User: What surface does the binder cover on this target, a Centromere protein J C-terminal domain-containing protein from Eumetazoa? These are the sequences.

Target: LTVKVTFFNGDTKQIMADQRVIYYYSDAQTTHITYPDGMEVLHFPNNQTEKHFPDGRKEITFPDQTVKNLFPNGREESVLTDGTIIQVNPDGTKEIHFNTGQKEIHTADYKRREYPDGTVKTVYTDGRQETHYPTGRLRVKDKDGNIILDNRAGKATGE

Starting binder: QSLIAEIEKILESSKSPREALRRIRKFFEENQSSVNSEEAYIYGSVLYALIRRAKEDGWSEEVEVQ

A model of the two together, with the target as the first chain:
């Protein structure tokens, strides 16, 4: 700690020996740390922390300790406290990797959940549901939950 | 979204980045129990943008030596 200045508005500025600049914005109750390599760290009053890396990546730690990364190409990745990982691609499609081994995919046309046993469930925008079982069984339900196809072991049963 | 609309009202009616920072912090503080993580992200993004703009406008030139 080499220099500290207190301003009339309650702001403070510290210039550290390692050339970090630590500025406290009293009106926002926010601390902004600027590193000599161009990295920035912000501490907001709600315990949210943001790191802005020189390459344009942002890392946000939310009050609940969820961590979100924002990449320069528009990709996002969130790591929830339960171990769930949410990845959002630049085109808006989403992949969710649950801590149970389940995976969920969201696109404009459907939501799909993949289970560790090989079961795949898909819900389309019109409400139709498809379930593919690891045995080869296919079950299709309409938007009201009525089974309209149940093809056991690859054989159609609801024609 | 109502959060974004309230932030826009504050930004449009504020005379300086410093005023906007103070008002947005107070708005968020008054609504903190109802803010979800997406709203918290928006809050941080707005504060950061205002801090950047205030620094570019010579923020430190407005202070007096204690």
């Amino acid at each position: 700690l080499t220099v500290k200045v207190t301003f009339f508005n309650g702001d403070t500025k510290q210039i550290m020996a390692d050339q970090r600049v630590i500025y406290y914005y009293s009106d926002a109750q926010t601390t902004h740390i600027t590193y000599p390599d161009g990295m920035e760290v912000l501490h907001f009053p709600n315990n949210q922390t943001e790191k802005h890396f020189p390459d344009g990546r942002k890392e946000i730690t939310f009050p609940d300790q969820t961590v979100k990364n924002l990449f320069p190409n528009g990709r996002e990745e969130s790591v929830l406290t339960d171990g769930t990982i949410i990845q959002v691609n630049p085109d808006g499609t989403k992949e969710i990797h649950f801590n149970t081994g389940q995976k969920e995919i969201h696109t404009a046309d459907y939501k799909r959940r993949e289970y560790p046993d090989g079961t795949v469930k898909t819900v389309y925008t019109d409400g139709r549901q498809e379930t593919h079982y690891p045995t080869g069984r296919l079950r299709v339900k309409d938007k009201d939950g009525n089974i309209i196809l149940d093809n056991r072991a690859g054989k159609a049963t609801g024609e | 979204q109502s959060l974004i609309a309230e932030i826009e009202k504050i930004l449009e009616s504020s005379k300086s980045p410093r005023e906007a920072l103070r008002r947005i912090r107070k708005f968020f503080e008054e609504n903190q129990s109802s803010v979800n993580s997406e709203e918290a992200y928006i809050y941080g993004s707005v504060l950061y943008a205002l801090i950047r703009r205030a620094k570019e406008d010579g923020w430190s030139e407005e202070v007096e030596v204690q």

Reply: It covers a face of strands and loops, where aromatic side chains such as target Y25, F44 and F62 lie among acidic ones such as D27 and E40. The binder meets it with its second and third helices and its tail. All structures and outcomes here are computed, and none is measured.

User: What does the first trial, G44P in helix 3, do?

Reply: It is predicted to weaken binding. Binder G44 only grazes target F44, Q48 and E50, and with proline no reliable pose emerges. Proline lacks the backbone hydrogen a helix needs, so it probably distorts this stretch.

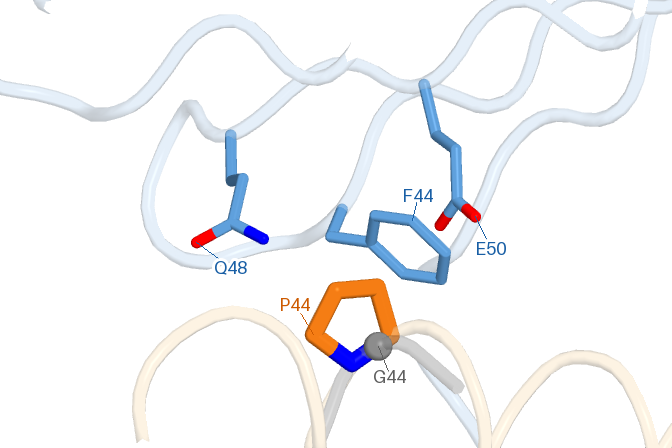
G44P near target F44, Q48 and E50, with the old side chain gray, the new one orange and target residues blue. Here and below, any dashes link polar atoms that lie close in one sampled model; some don't hold up in repeat predictions, and the text doesn't count them.

User: What about R18Y and R22A in helix 2, R52E in helix 3 and Q66E in the tail?

Reply: That variant is predicted to bind more weakly, and its placement is uncertain. Binder R18 and R22 form salt bridges with target D27, and R52 with target E40. Removing those positive charges and adding negative ones plausibly suits this acidic surface poorly.

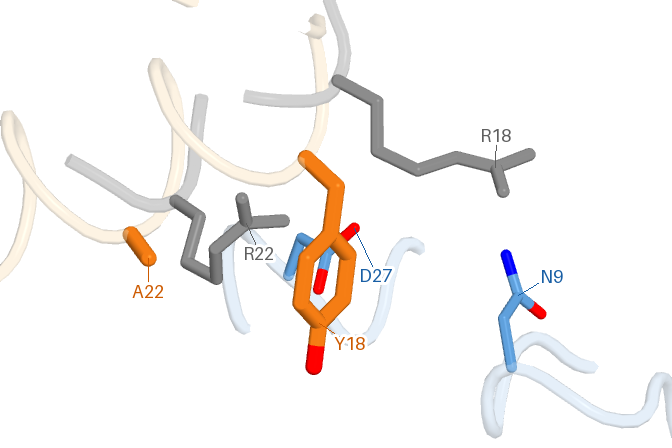
R18Y and R22A with target N9 and D27, the variant laid onto the earlier design's pose.

User: And A40W in helix 3 with V63L in the tail?

Reply: Predicted binding is about the same, so the starting design stays. Binder W40 keeps alanine's backbone hydrogen bond to target Q48 and its contact with F62, and also reaches N46 and P63. Binder L63 rests on target F7 as valine does, while binder K55 loses target Y25. There seems to be room for bulk at 40, without a net gain here.

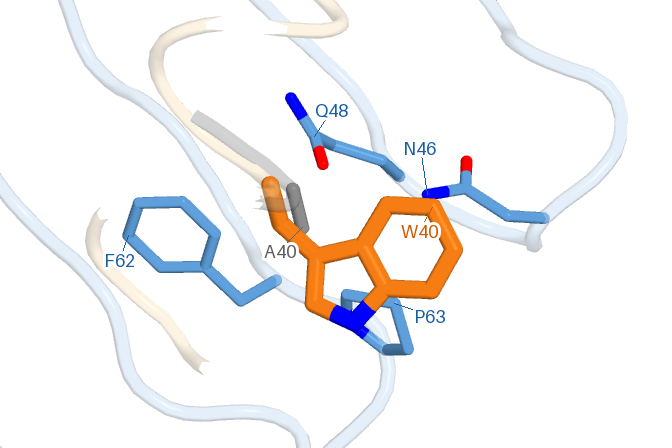
A40W with target N46, Q48, F62 and P63.

User: How does A40E fare alone?

Reply: It is predicted to bind more weakly, with no dependable pose. Since tryptophan fits, size is an unlikely cause. A negative charge may be unwelcome against target F62 and not far from D64.

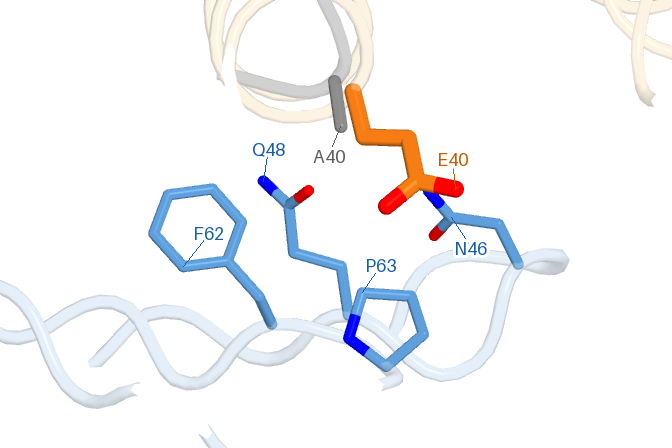
A40E with target N46, Q48, F62 and P63.

User: What happens with Y43S in helix 3 and E64G in the tail?

Reply: The pair is predicted to weaken binding and leaves the pose unresolved. Binder Y43 lies against target N46, and E64 against target F8. Both replacements offer less surface for packing, though either could be responsible.

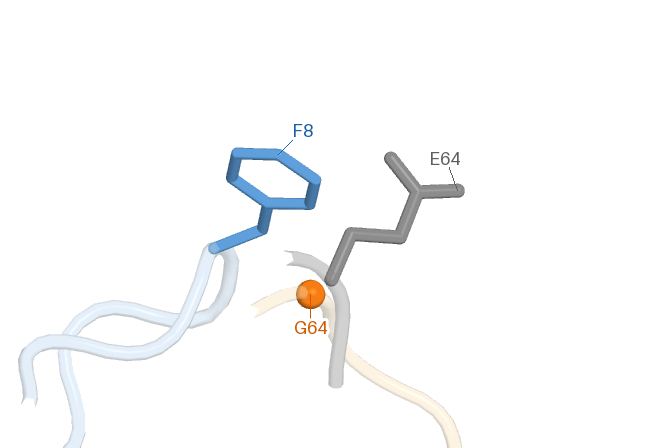
E64G with target F8.

User: What about S37N and A40N, both early in helix 3?

Reply: This design is predicted to bind much more tightly and becomes the current lead. Where serine hardly reaches target F62, binder N37 packs against it and hydrogen-bonds to target D64. Binder N40 retains the contacts with target Q48 and F62, while K55 slips off target Y25. Neutral amides seem to suit this partly polar edge, but the two changes share the credit.

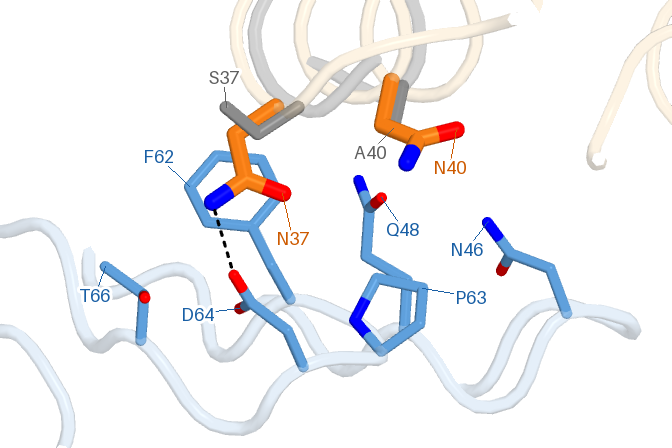
A40N and S37N with target N46, Q48, F62, P63, D64 and T66.

User: On that lead, what do R25Q in helix 2 and Y48L in helix 3 do?

Reply: They are predicted to weaken binding sharply. Binder R25 hydrogen-bonds to the backbone of target D27 and lies along A28 and Q29, whereas glutamine only bonds to target Q29. Binder Y48 hydrogen-bonds to target E40 and packs against E40, L42 and H52, but leucine, with no ring or hydroxyl, keeps only L42. Binder K55 regains target Y25, apparently too little compensation.

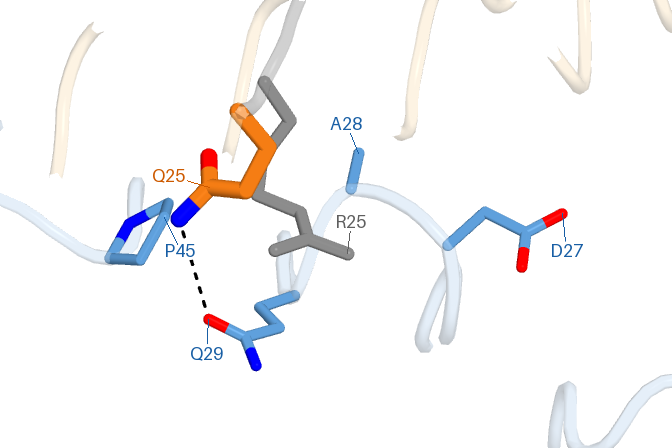
R25Q with target D27, A28, Q29 and P45.

User: And Y41W, G44V, Y48E and R52Y, all in helix 3?

Reply: Together they are predicted to bind far more weakly, with no trustworthy pose. Binder Y41 sits on target I60, F62 and L70, where tryptophan needs more room, and valine may crowd the glycine's site. Glutamate at 48 would face target E40, trading a hydrogen bond for likely repulsion. Binder R52 only brushes target E40 in the lead.

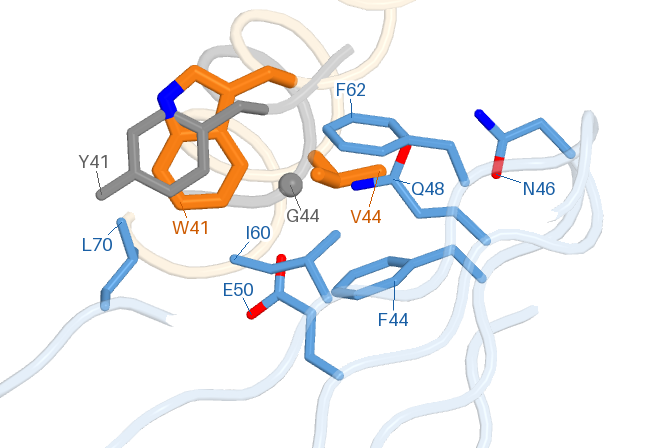
Y41W and G44V with target F44, N46, Q48, E50, I60, F62 and L70.

User: What does W59R, late in helix 3, do?

Reply: It is predicted to strengthen binding and is carried forward. Binder W59 hydrogen-bonds to target D11 and packs against Y25, while R59 makes no lasting contact. Binder R18, however, gains a salt bridge with target D11. Removing the tryptophan may free that aspartate for a charged partner, making the benefit indirect.

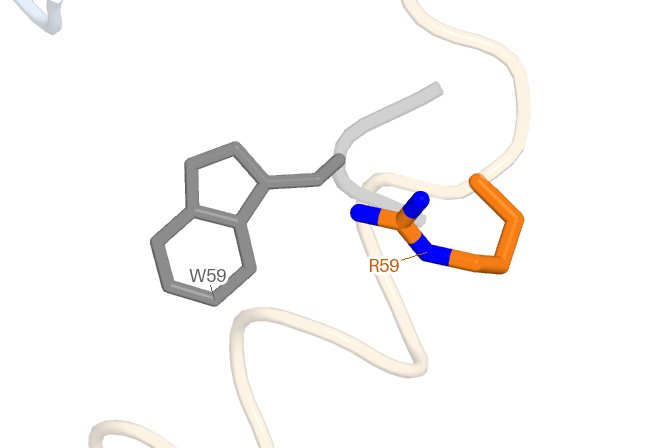
W59R, the old binder laid onto the new pose, with no target residue close enough to draw.

User: How about R25W in helix 2 with E64Q in the tail?

Reply: The variant is predicted to bind more weakly than the current lead. Binder W25 touches target A28 and P45 but loses arginine's hydrogen bond to the D27 backbone. Binder Q64 rests on target F8 in place of a backbone hydrogen bond with T6, and binder Y43 leaves target N46. The new packing apparently cannot replace what is lost.

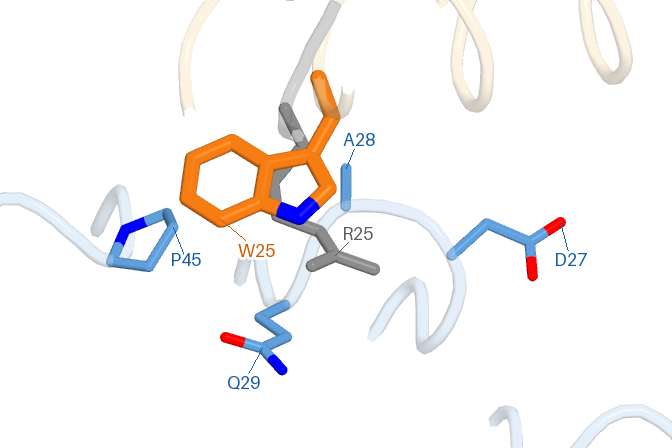
R25W with target D27, A28, Q29 and P45.

User: What about R18K in helix 2, N40Q and Y48T in helix 3, and E64H in the tail?

Reply: These are predicted to weaken binding greatly, and no clear pose forms. Binder N40 by now also hydrogen-bonds to target N46 and touches P63, a fit that longer glutamine might upset. Threonine at 48 is probably too short to reach target E40. The links from binder 18 to target D11 and from 64 to target T6 are also at stake, so the cause is not isolated.

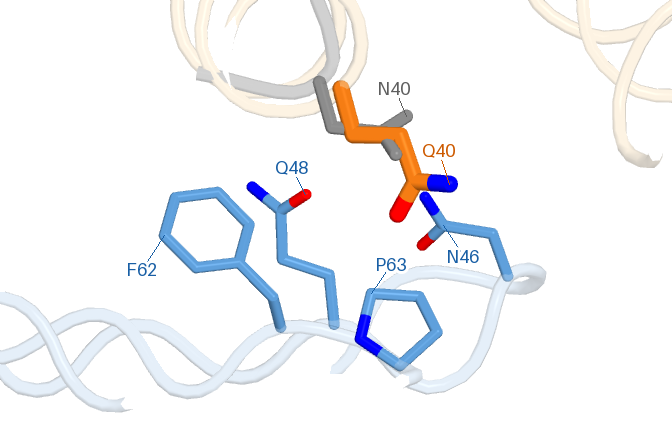
N40Q with target N46, Q48, F62 and P63.

User: And F28M and E29Q in helix 2, V35A in the following loop and Y41E in helix 3?

Reply: This set is predicted to bind more tightly and becomes the current lead. Binder E41 gives up tyrosine's contact with target L70, keeps I60 and F62, and forms a salt bridge with K68. Previously unengaged positions join in: binder M28 packs against target P45 and N46, and binder Q29 hydrogen-bonds to target Q29. Position 35 stays uninvolved. Binder Q32 gains target N46 as Y43 loses it, and binder E64 loses its bond to target T6. The charge pair and broader helix 2 contact may both help.

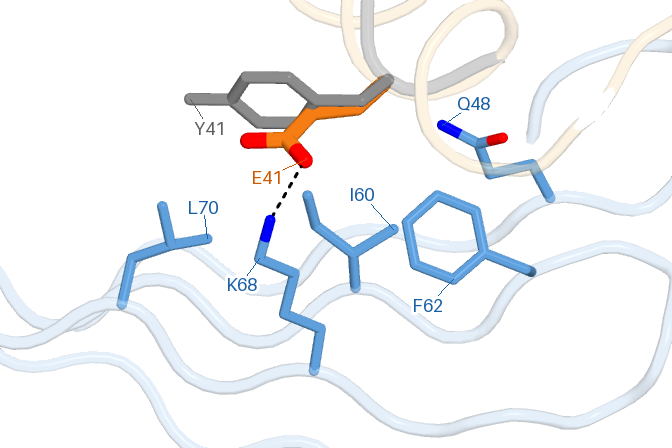
Y41E with target Q48, I60, F62, K68 and L70.

User: What comes of E8K in helix 1, R22K and Q32I in helix 2, and Y48L?

Reply: The variant is predicted to bind much more weakly. Binder K22 still touches target D27 but lacks the salt bridge, and L48 again keeps only target L42, losing E40 and H52. Binder I32 preserves the contact with target N46, and position 8 has no steady partner either way. The losses at 22 and 48 are the likeliest explanation.

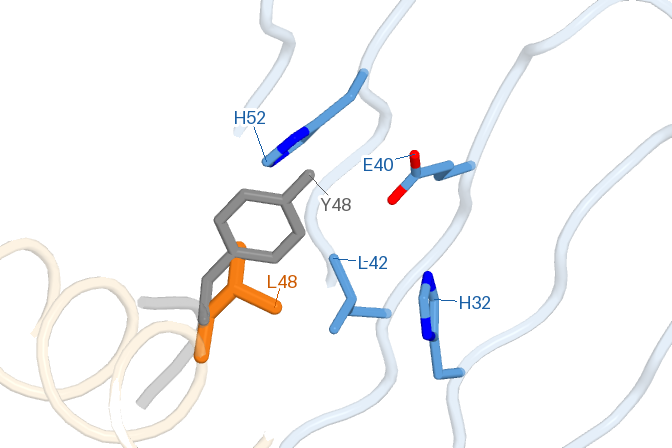
Y48L with target H32, E40, L42 and H52.

User: What about M28L in helix 2, E41Y and L47G in helix 3, and V65G in the tail?

Reply: They are predicted to weaken binding severely, leaving no credible pose. Glycine at 47 removes the side chain covering target F44 and may loosen the helix. Tyrosine at 41 cannot form the salt bridge with target K68, though earlier leads accommodate it. Leucine may also alter position 28's fit against target P45 and N46, while binder V65 has no steady contact to lose.

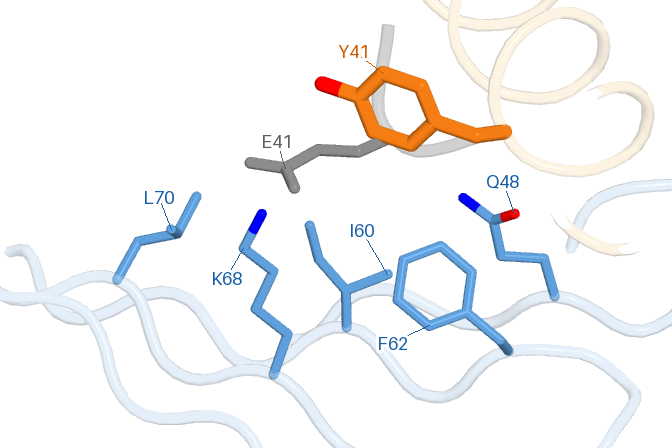
E41Y with target Q48, I60, F62, K68 and L70.

User: And R22K and Y48R, with E62L and E64A in the tail?

Reply: This combination is predicted to bind more weakly. Binder R48 forms a salt bridge with target E50 and still touches H52, but it leaves E40 and L42 and approaches target K58, a like charge. Binder K22 again lacks the bridge to target D27. Binder L62 only skims the target, and A64 restores the backbone bond to target T6. The gains seem not to offset the losses.

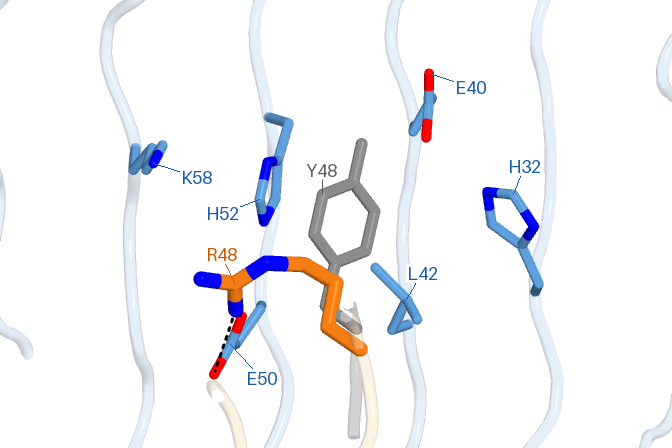
Y48R with target H32, E40, L42, E50, H52 and K58.

User: What do R18P in helix 2 and N37D, G44D and Y48T in helix 3 do?

Reply: They are predicted to weaken binding substantially, and the binder adopts a different pose. Binder P18 lies on target Y25 and T30 instead of pairing with D11, and positions 37, 44 and 48 hold no stable contacts. The new aspartates may be repelled by target D64 and E50.

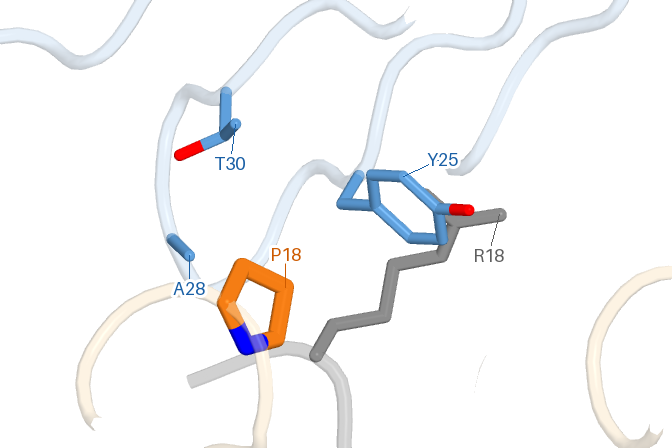
R18P with target Y25, A28 and T30, the old binder laid onto the new pose.

User: How do N37Y and L47K in helix 3 fare?

Reply: The pair is predicted to bind far more weakly, without a convincing pose. Tyrosine may be too large to reproduce binder N37's fit with target F62 and D64. Lysine puts a charge where leucine covers target F44, which could also be costly.

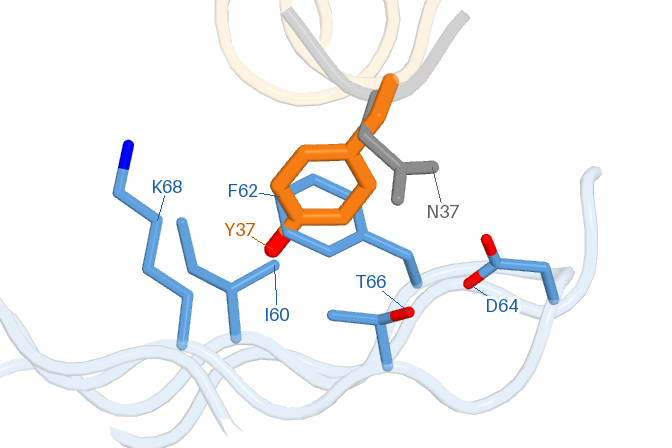
N37Y with target I60, F62, D64, T66 and K68, the variant laid onto the earlier design's pose.

User: And K55R in helix 3?

Reply: Predicted binding is essentially unchanged, so the current lead stays. Arginine hydrogen-bonds to target Y25, which lysine only grazes. The contacts do not explain why this brings no benefit.

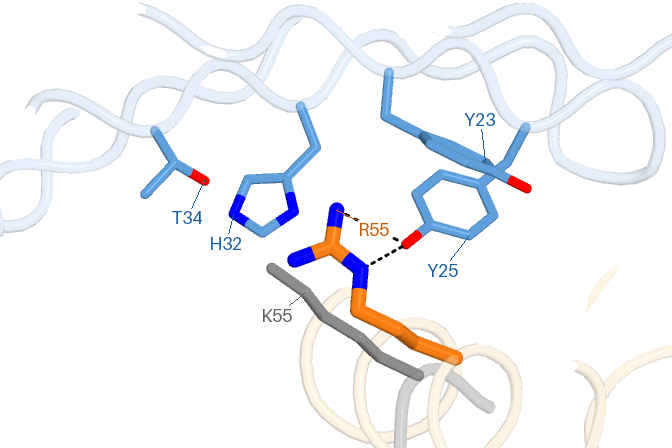
K55R with target Y23, Y25, H32 and T34.

User: Which design is best overall?

Reply: The one carrying S37N, A40N, W59R, F28M, E29Q, V35A and Y41E. It is predicted to bind much more tightly than the start, and its modelled interface is confident.

Final binder: QSLIAEIEKILESSKSPREALRRIRKFMQENQSSANNEENEIYGSVLYALIRRAKEDGRSEEVEVQ

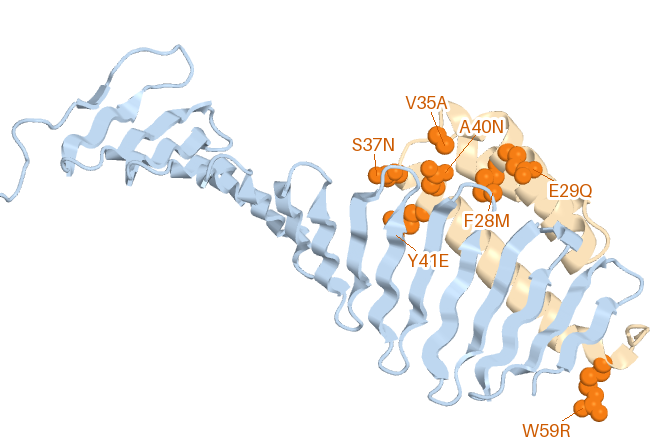
The whole final complex, target pale blue and binder pale orange, with side chains that differ from the start as orange spheres.

User: What does this target want from a binder?

Reply: Along helix 3, the predictions favor neutral amides at 37 and 40 around target F62, glutamate at 41 beside target K68, and tyrosine at 48 to span target E40, L42 and H52. They keep glycine at 44, with hydrophobic side chains at 47 on target F44 and at 51 on target Y25 and T30.

Along helix 2, they favor arginines at 18, 22 and 25 facing target D11 and D27, supported by methionine at 28 and glutamines at 29 and 32. Late in helix 3, arginine is preferred to tryptophan at 59.

They disfavor proline at 44 and glutamate at 40, each tested alone. Every variant replacing binder Y48 or L47, or altering those helix 2 arginines, is also predicted to bind more weakly, though always alongside other changes.